The binder covers a mostly helical surface of UPF0358 protein MW0995 from Staphylococcus aureus, where acidic side chains and lysines lie among exposed leucines and methionines.

Target sequence: MAKQATMKNAALKQLTKDADEILHLIKVQLDNLTLPSCPLYEEVLDTQMFGLQKEVDFAVKLGLVDREDGKQIMLRLEKELSKLHEAFTLV

Starting antibody Fv: VH: QITLKESGPTLVKPTQTLTLTCTFSGFPLDEYWVAMSWIRQPPGKALEWLASIDYRDKKYNNPSLKSRLTVTKDTSKNQVVLTMTNMDPVDTATYYCARALVLPTGSFIFFVWGQGTLVTVSS VL: DIQMTQSPSSLSTSVGDRVTITCRASQGIYEYLAWYQQKPGKAPKLLIYAADTLASGVASRFSGSGSGTDFTFTISSLQPEDVATYFCQQSYDSHVTFGQGTKLEIK

This is the structural model for those sequences.
């Protein structure tokens, strides 16, 4: 109980930190829309998002993170990435 | 400017195979987070998602129809093709091509739609 | 399979009125929900995604809220051009499903 609760707290904290790093990358690009989009930047974001999803899936499968918390982590990033996608489409 | 246009037969006989093509412009098919999708709407009824193919070439099919559906893409022609076998009068609907945002989560948001094409299935 | 049920199926109200449409999911979908507007003979148009996020170029009188299973779409002040059918769509998983629609008319 206490050991698993400690691991669950650590897992959720680490996933949130990883998500915040990706969110920062998205927000930096949103703040710099006047620059031409860089295909390599999109590839980095895609790779980071894919990696985070795999981390979340792993944590959920192990019972370290609730599926709800995992979905909320991803949704927060998806909202911002959707805004970035719309901005690139309009340019 | 993004454009999507559905093309193919407007009349199909029962048991025949329907082939619809979506021709698009204004974006490359391998643009990140893009999924090209097929959605239909029977007259007066709800929208029904059929199939999608994303920028990684991953395919998604409505499980209730998956044995009848094939979705492919041709990046050199800017086209996505839907094949649906064994058509029946209940398949009469407007068929839409749509450009979706898809992320590794697998969730779909349909930002751009074609005008749709009515396909009637009757003997 | 996630079923989406809208209420009401049709609605008739006056210009300037506040319009509320609800959508219920058969299971929890968090905030993974989108709203579309469809005018007769036209393709759907995305209005709202992620339950509450307005799509680019969409009028601010449109709003969405909700989480879990119960979602609300609101038009703060109905305009004549808002006559349409409105659909919700769960975006929770790749098995996309839509609500049956709510037909909105002005009377």
């Amino acid at each position: 109980m206490a050991k698993q609760a400690t691991m669950k707290n650590a897992a959720l904290k680490q996933l949130t930190k990883d998500a915040d790093e990706i969110l920062h990358l998205i927000k930096v690009q949103l703040d710099n829309l006047t620059l031409p989009s860089c295909p390599l930047y999109e590839e980095v974001l895609d790779t980071q998002m894919f990696g985070l999803q795999k981390e979340v899936d792993f944590a959920v499968k192990l019972g370290l993170v609730d599926r709800e918390d995992g979905k909320q982590i991803m949704l927060r990033l998806e909202k911002e990435l959707s805004k970035l996608h719309e901005a690139f489409t309009l340019v | 400017q993004i454009t999507l246009k559905e093309s193919g037969p407007t009349l199909v006989k029962p048991t025949q195979t329907l082939t619809l093509t979506c021709t698009f412009s204004g974006f490359p098919l391998d643009e990140y987070w893009v999924a090209m999708s097929w959605i239909r709407q029977p007259p007066g009824k709800a929208l029904e998602w059929l199939a999608s193919i994303d920028y990684r070439d991953k395919k998604y099919n409505n499980p209730s129809l998956k044995s009848r559906l094939t979705v492919t893409k041709d990046t050199s022609k800017n086209q996505v093709v839907l094949t649906m076998t064994n058509m029946d009068p209940v398949d009469t609907a407007t068929y839409y091509c749509a450009r979706a945002l898809v992320l590794p989560t697998g969730s779909f948001i349909f930002f751009v739609w074609g005008q749709g094409t009515l396909v009637t299935v009757s003997s | 399979d996630i079923q989406m049920t809208q209420s009401p199926s049709s609605l008739s109200t006056s210009v300037g009125d506040r319009v509320t449409i609800t959508c219920r999911a058969s299971q929890g979908i968090y905030e993974y929900l989108a709203w579309y507007q469809q005018k007769p003979g036209k393709a759907p148009k995305l209005l709202i995604y992620a339950a509450d996020t307005l799509a680019s170029g969409v009028a601010s009188r449109f709003s969405g809220s909700g989480s879990g299973t119960d979602f609300t779409f609101t038009i703060s002040s109905l305009q004549p051009e808002d006559v349409a059918t409105y659909f919700c769509q769960q975006s929770y998983d790749s098995h996309v499903t839509f609500g049956q629609g709510t037909k909105l008319e002005i009377k």

Numbering is sequential along each chain and does not follow an antibody scheme. Heavy-chain CDR-H1 faces the target's acidic patch of E42, E43 and D46, while CDR-H3 lies against target E78, L81 and H85. The light chain follows the target helix from E68 to E86. Every structure and binding effect here is computed, so each is at best a plausible estimate and none is a measurement.

## Variant 1: heavy-chain W33F

Heavy-chain W33 in CDR-H1 rests against target E42, L45, D46 and L81 and hydrogen-bonds to D46. With W33F, predicted binding is slightly stronger, and this becomes the running best. Phenylalanine gives up E42 and the hydrogen bond but keeps the other contacts, suggesting that a smaller ring is enough here.

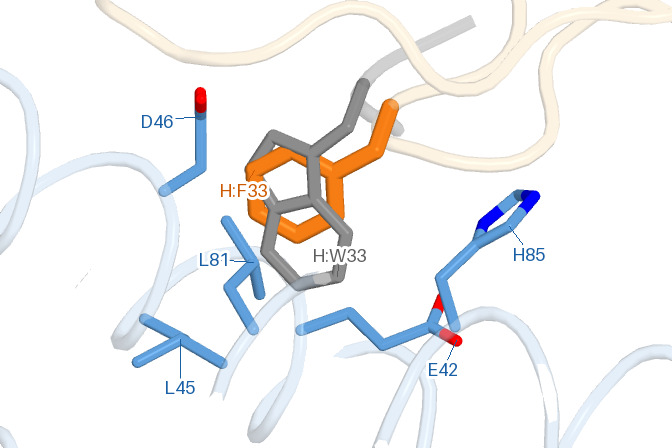
Heavy-chain W33F, with the old side chain gray, the new one orange, and target E42, L45, D46 and L81 blue. Dashes in these pictures mark polar contacts in a single prediction; some don't hold up in repeat predictions, and the text doesn't count them.

## Variant 2: heavy-chain L103K/F111Y

In CDR-H3, heavy-chain L103 touches target E78 and heavy-chain F111 touches target E86. L103K/F111Y comes out far behind in the prediction and is dropped. The complex cannot be modelled reliably, so there are no contacts to explain the loss or assign it to either mutation.

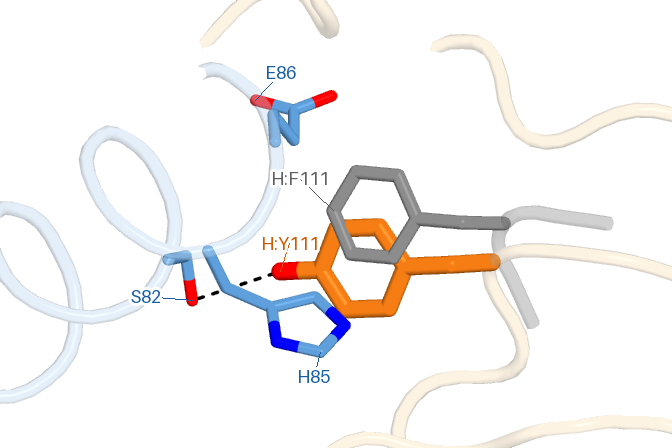
Heavy-chain F111Y beside target S82, H85 and E86.

## Variant 3: heavy-chain L103K/T105N

Both of these CDR-H3 positions contact target E78, and heavy-chain T105 hydrogen-bonds to it through side chain and backbone. L103K/T105N is predicted to bind more weakly than the running best. The lysine lies against E78 without forming a salt bridge, and the asparagine has no lasting target contact. Losing the threonine's hydrogen bonds is a plausible cause, though the lysine may also contribute.

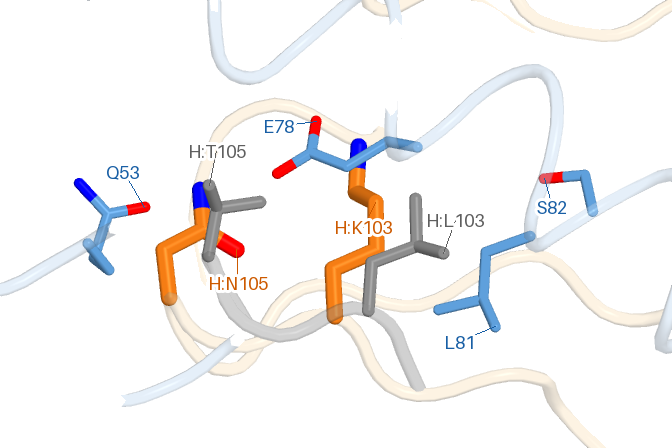
Heavy-chain L103K/T105N with target Q53, E78, L81 and S82.

## Variant 4: light-chain Y49D/T53D

Light-chain framework residue Y49 leans on target S82 and hydrogen-bonds to E86, while light-chain T53 in CDR-L2 only grazes target K79 and K83. The predicted effect of Y49D/T53D is strongly negative, and the pair is discarded. No dependable binding geometry emerges. Trading a hydrogen-bonding ring for a negative charge near target E86 may be costly, but that is conjecture.

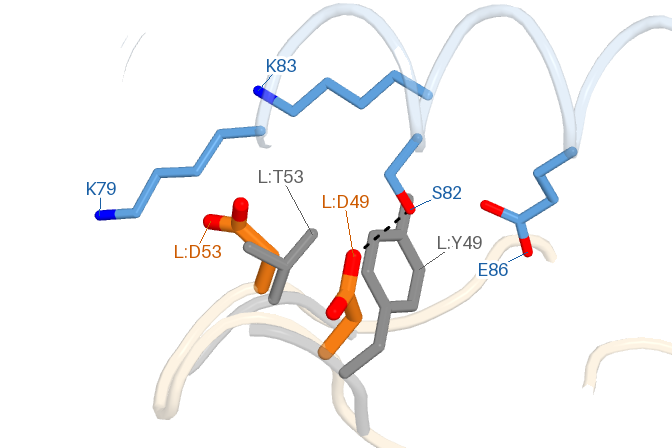
Light-chain Y49D/T53D with target K79, S82, K83 and E86.

## Variant 5: heavy-chain F33R/Y55R, light-chain Y32L

Heavy-chain F33 contacts target L45, D46 and L81, and heavy-chain Y55 in CDR-H2 hydrogen-bonds to D46. Light-chain Y32 in CDR-L1 touches target L75 and hydrogen-bonds to E78. Replacing all three leaves predicted binding about the same, and the running best stands.

Heavy-chain R33 makes a salt bridge with target D46, but heavy-chain R55 hardly reaches that residue, and light-chain L32 retains only target L75. The new charge pair may offset the lost tyrosine hydrogen bonds.

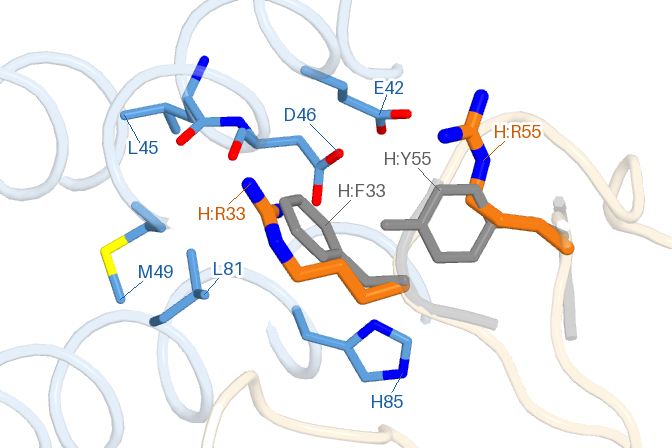
Heavy-chain F33R/Y55R around target L45, D46 and L81.

## Variant 6: heavy-chain Y32K/F33Y/L101T

Heavy-chain Y32 covers the acidic patch, its neighbor F33 meets target L45, D46 and L81, and heavy-chain L101 in CDR-H3 touches target S82 and H85. Y32K/F33Y/L101T comes out level in the prediction and is not kept. The lysine pairs with target E43, the new tyrosine hydrogen-bonds to the D46 backbone, and the threonine to H85. These polar gains perhaps only repay the cost of shedding water and losing packing on target L45 and S82.

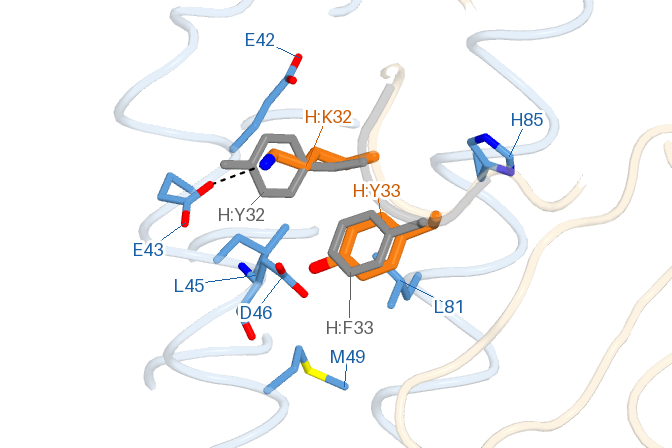
Heavy-chain Y32K/F33Y with target E42, E43, D46 and H85.

## Variant 7: light-chain T53I

Light-chain T53 sits just within reach of target K79 and K83. T53I is predicted to bind more tightly and is carried forward. Isoleucine settles against both lysines, whose long hydrocarbon stems can suit a nonpolar partner. That packing seems to outweigh the loss of a salt bridge between light-chain D52 and target K79.

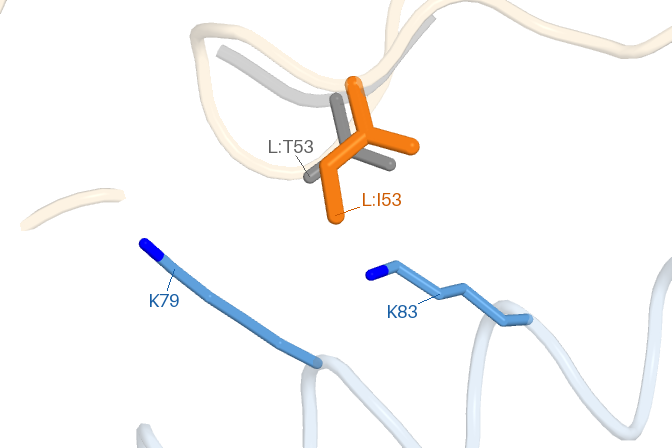
Light-chain T53I next to target K79 and K83.

## Variant 8: heavy-chain R56M

Heavy-chain R56 in CDR-H2 makes only glancing contact with target F50. The predicted effect of R56M is neutral, so arginine stays. Methionine finds no consistent partner on the target, as might be expected at the rim of the interface.

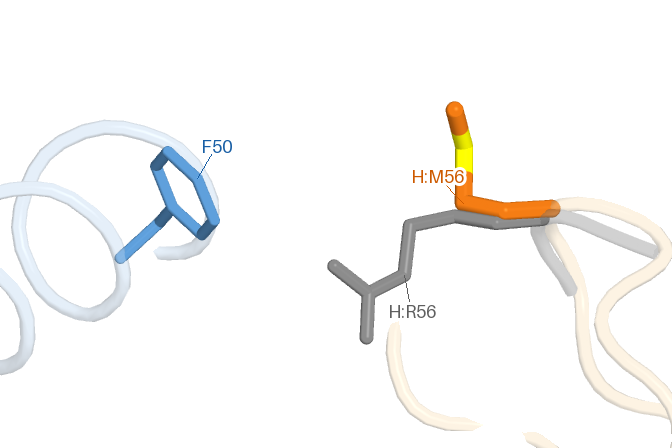
Heavy-chain R56M near target F50.

## Variant 9: heavy-chain L101M

Heavy-chain L101 lies on target S82 and H85. L101M comes out ahead in the prediction and joins the running best. Methionine keeps both contacts and adds target L81, while heavy-chain P104 also gains L81 and heavy-chain T105 gains target M74. The longer, flexible side chain probably helps CDR-H3 fit against this nonpolar stretch of helix.

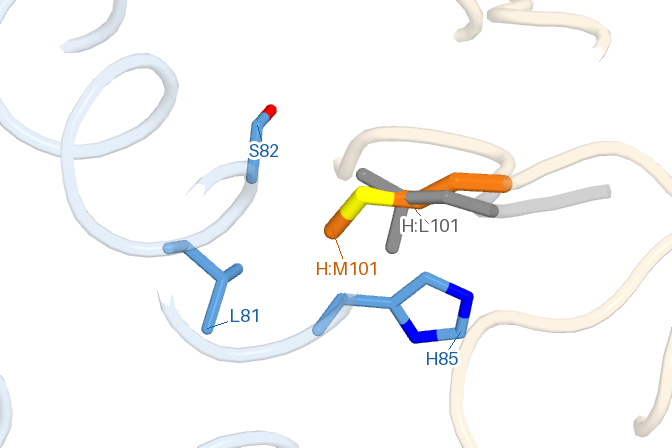
Heavy-chain L101M with target L81, S82 and H85.

## Variant 10: heavy-chain Y32F

Y32F removes the hydroxyl from heavy-chain Y32, which spans target E42, E43 and D46. Predicted binding is essentially unchanged, and the mutation is not adopted. Phenylalanine touches the same residues, so the hydroxyl appears to add little.

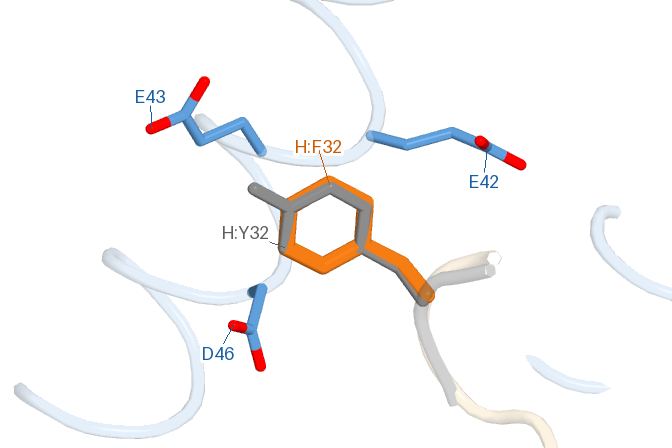
Heavy-chain Y32F against target E42, E43 and D46.

## Variant 11: light-chain Y92W

Light-chain Y92 in CDR-L3 rests on target K71. Y92W roughly ties with the running best in the prediction and is set aside. The larger ring also reaches target R67, but heavy-chain P104 shifts from target L81 to F50, so the changes may cancel.

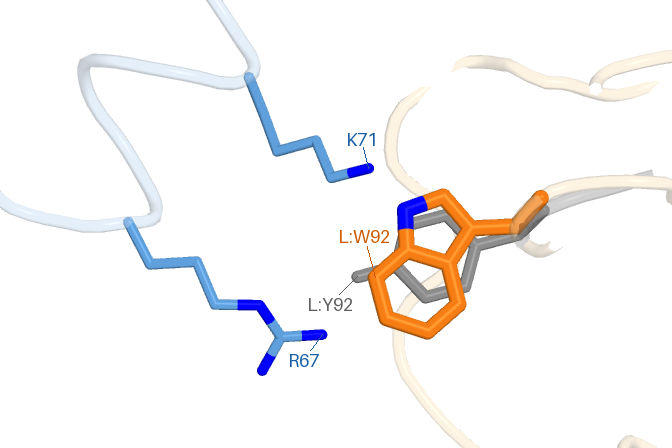
Light-chain Y92W beside target R67 and K71.

## Variant 12: heavy-chain L103N

Heavy-chain L103 contacts target E78. Predicted binding is weaker with L103N, and leucine remains. Asparagine still touches E78, but neighboring CDR-H3 residues lose contacts with target M74, L81 and S82. Leucine may therefore help seat the whole loop in a way that a polar side chain does not.

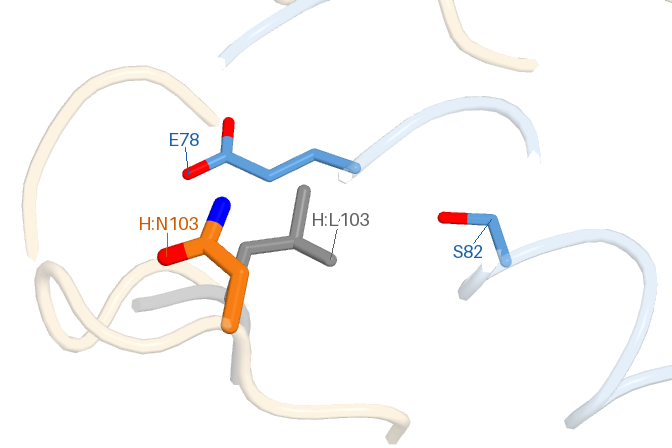
Heavy-chain L103N with target E78 and S82.

## Variant 13: heavy-chain Y32K

Here Y32K alone replaces the heavy-chain ring lying across target E42, E43 and D46. The prediction shows no real change, and the running best holds. Lysine keeps those contacts and adds a salt bridge to E43. An exposed charge pair competes with water and may be worth no more than the ring it replaces.

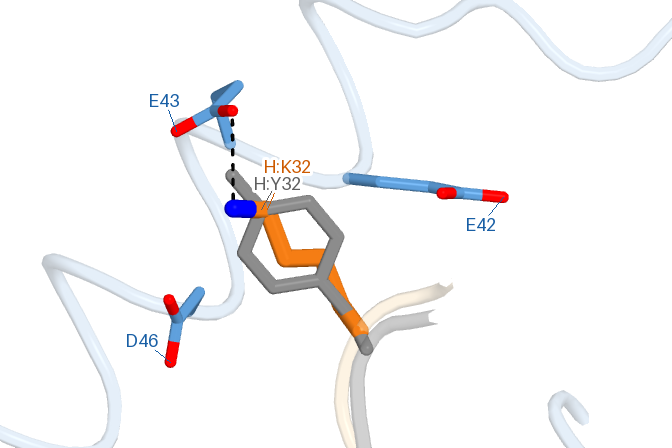
Heavy-chain Y32K facing target E42, E43 and D46.

## Variant 14: heavy-chain L103N/P104T, light-chain Y92W

Heavy-chain L103 touches target E78, heavy-chain P104 sits against target M49, E78 and L81, and light-chain Y92 meets target K71. The combined variant is predicted to bind far more weakly and is dropped.

The new threonine hydrogen-bonds to target Q53 and E78 but leaves L81, and heavy-chain T105 loses its hydrogen bonds to E78. The asparagine keeps E78 and the tryptophan again adds target R67. Since L103N alone costs less and Y92W alone is neutral, losing the rigid proline may deepen the damage, although P104T is not tested separately.

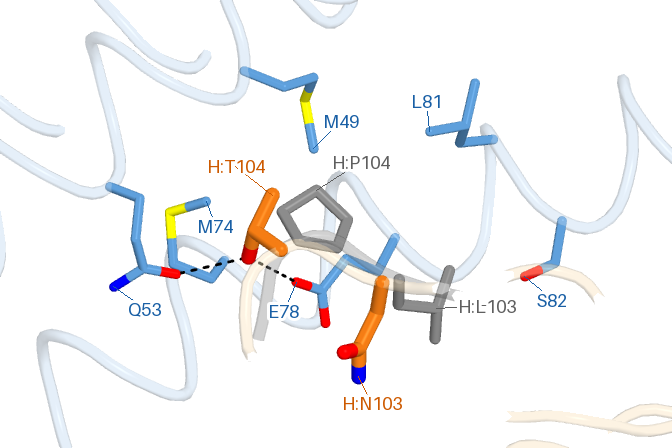
Heavy-chain L103N/P104T among target M49, Q53, M74, E78 and L81.

## Variant 15: heavy-chain E31K/Y32P

In CDR-H1, heavy-chain E31 places a negative charge close to target E42, and heavy-chain Y32 covers the acidic patch. E31K/Y32P has a positive predicted effect and becomes the running best. The lysine forms a salt bridge with E42, while proline preserves the tyrosine's contacts. Turning repulsion into attraction is a likely reason, and proline may stiffen the loop, but their contributions cannot be separated.

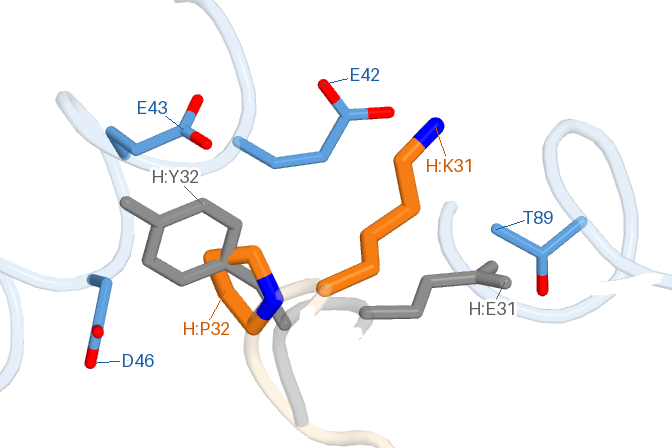
Heavy-chain E31K/Y32P with target E42, E43, D46 and T89.

## Variant 16: light-chain I29V/L33F/Y92L

Light-chain I29 and L33 in CDR-L1 have no regular contact with the target, whereas light-chain Y92 lies on target K71. I29V/L33F/Y92L comes out slightly ahead in the prediction and is kept. The valine and phenylalanine stay off the target, and the leucine only brushes K71, which now forms a salt bridge with light-chain D93. A small loop rearrangement may be responsible, though no single mutation can be credited.

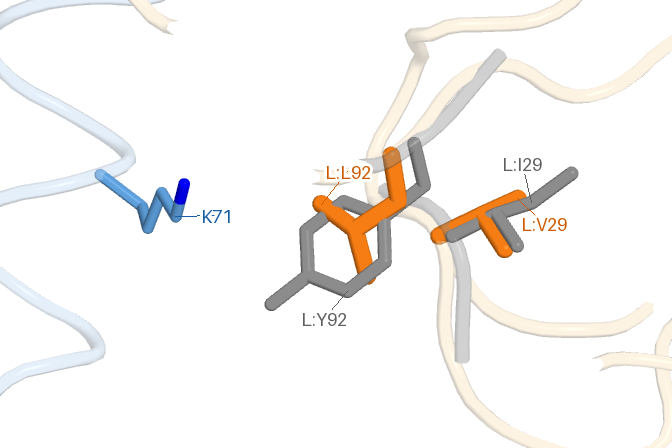
Light-chain I29V/Y92L near target K71.

## The resulting design

The overall best carries heavy-chain E31K/Y32P/W33F/L101M and light-chain I29V/L33F/T53I/Y92L. Its predicted binding is far stronger than that of the starting Fv, and its interface is modelled with confidence.

Final sequence: VH: QITLKESGPTLVKPTQTLTLTCTFSGFPLDKPFVAMSWIRQPPGKALEWLASIDYRDKKYNNPSLKSRLTVTKDTSKNQVVLTMTNMDPVDTATYYCARAMVLPTGSFIFFVWGQGTLVTVSS VL: DIQMTQSPSSLSTSVGDRVTITCRASQGVYEYFAWYQQKPGKAPKLLIYAADILASGVASRFSGSGSGTDFTFTISSLQPEDVATYFCQQSLDSHVTFGQGTKLEIK

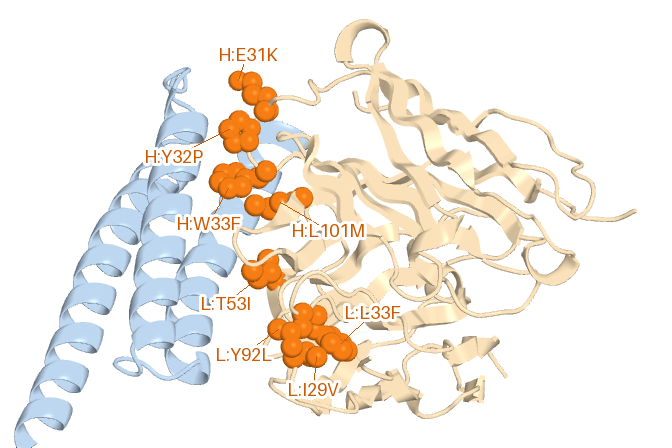
The whole final complex, with the target pale blue, the binder pale orange, and side chains that differ from the start as orange spheres.

## What the predictions favor

At the center, the predictions favor a largely nonpolar CDR-H3 against target M49, M74, E78, L81 and H85. That means heavy-chain M101, L103 and P104 for packing, with heavy-chain T105 hydrogen-bonding to target E78. Every variant with lysine or asparagine at heavy-chain 103 falls behind, including those that also replace the proline or threonine after it.

At the acidic patch, they favor heavy-chain K31 together with P32, placing a positive charge opposite target E42, and they slightly prefer phenylalanine to tryptophan at heavy-chain 33. Heavy-chain 32 tolerates several side chains, and a salt bridge there brings no clear gain by itself.

Along the target's lysines, they favor nonpolar light-chain I53 against K79 and K83, while light-chain E31, D52 and D93 supply salt bridges in the final model. Light-chain Y49 and heavy-chain F111 contact target E86 and are safest retained, though each is changed only alongside another mutation. The main changes to avoid are paired aspartates at light-chain 49 and 53 and polar replacements at heavy-chain 103 and 104, even where a nearby target charge seems to invite them.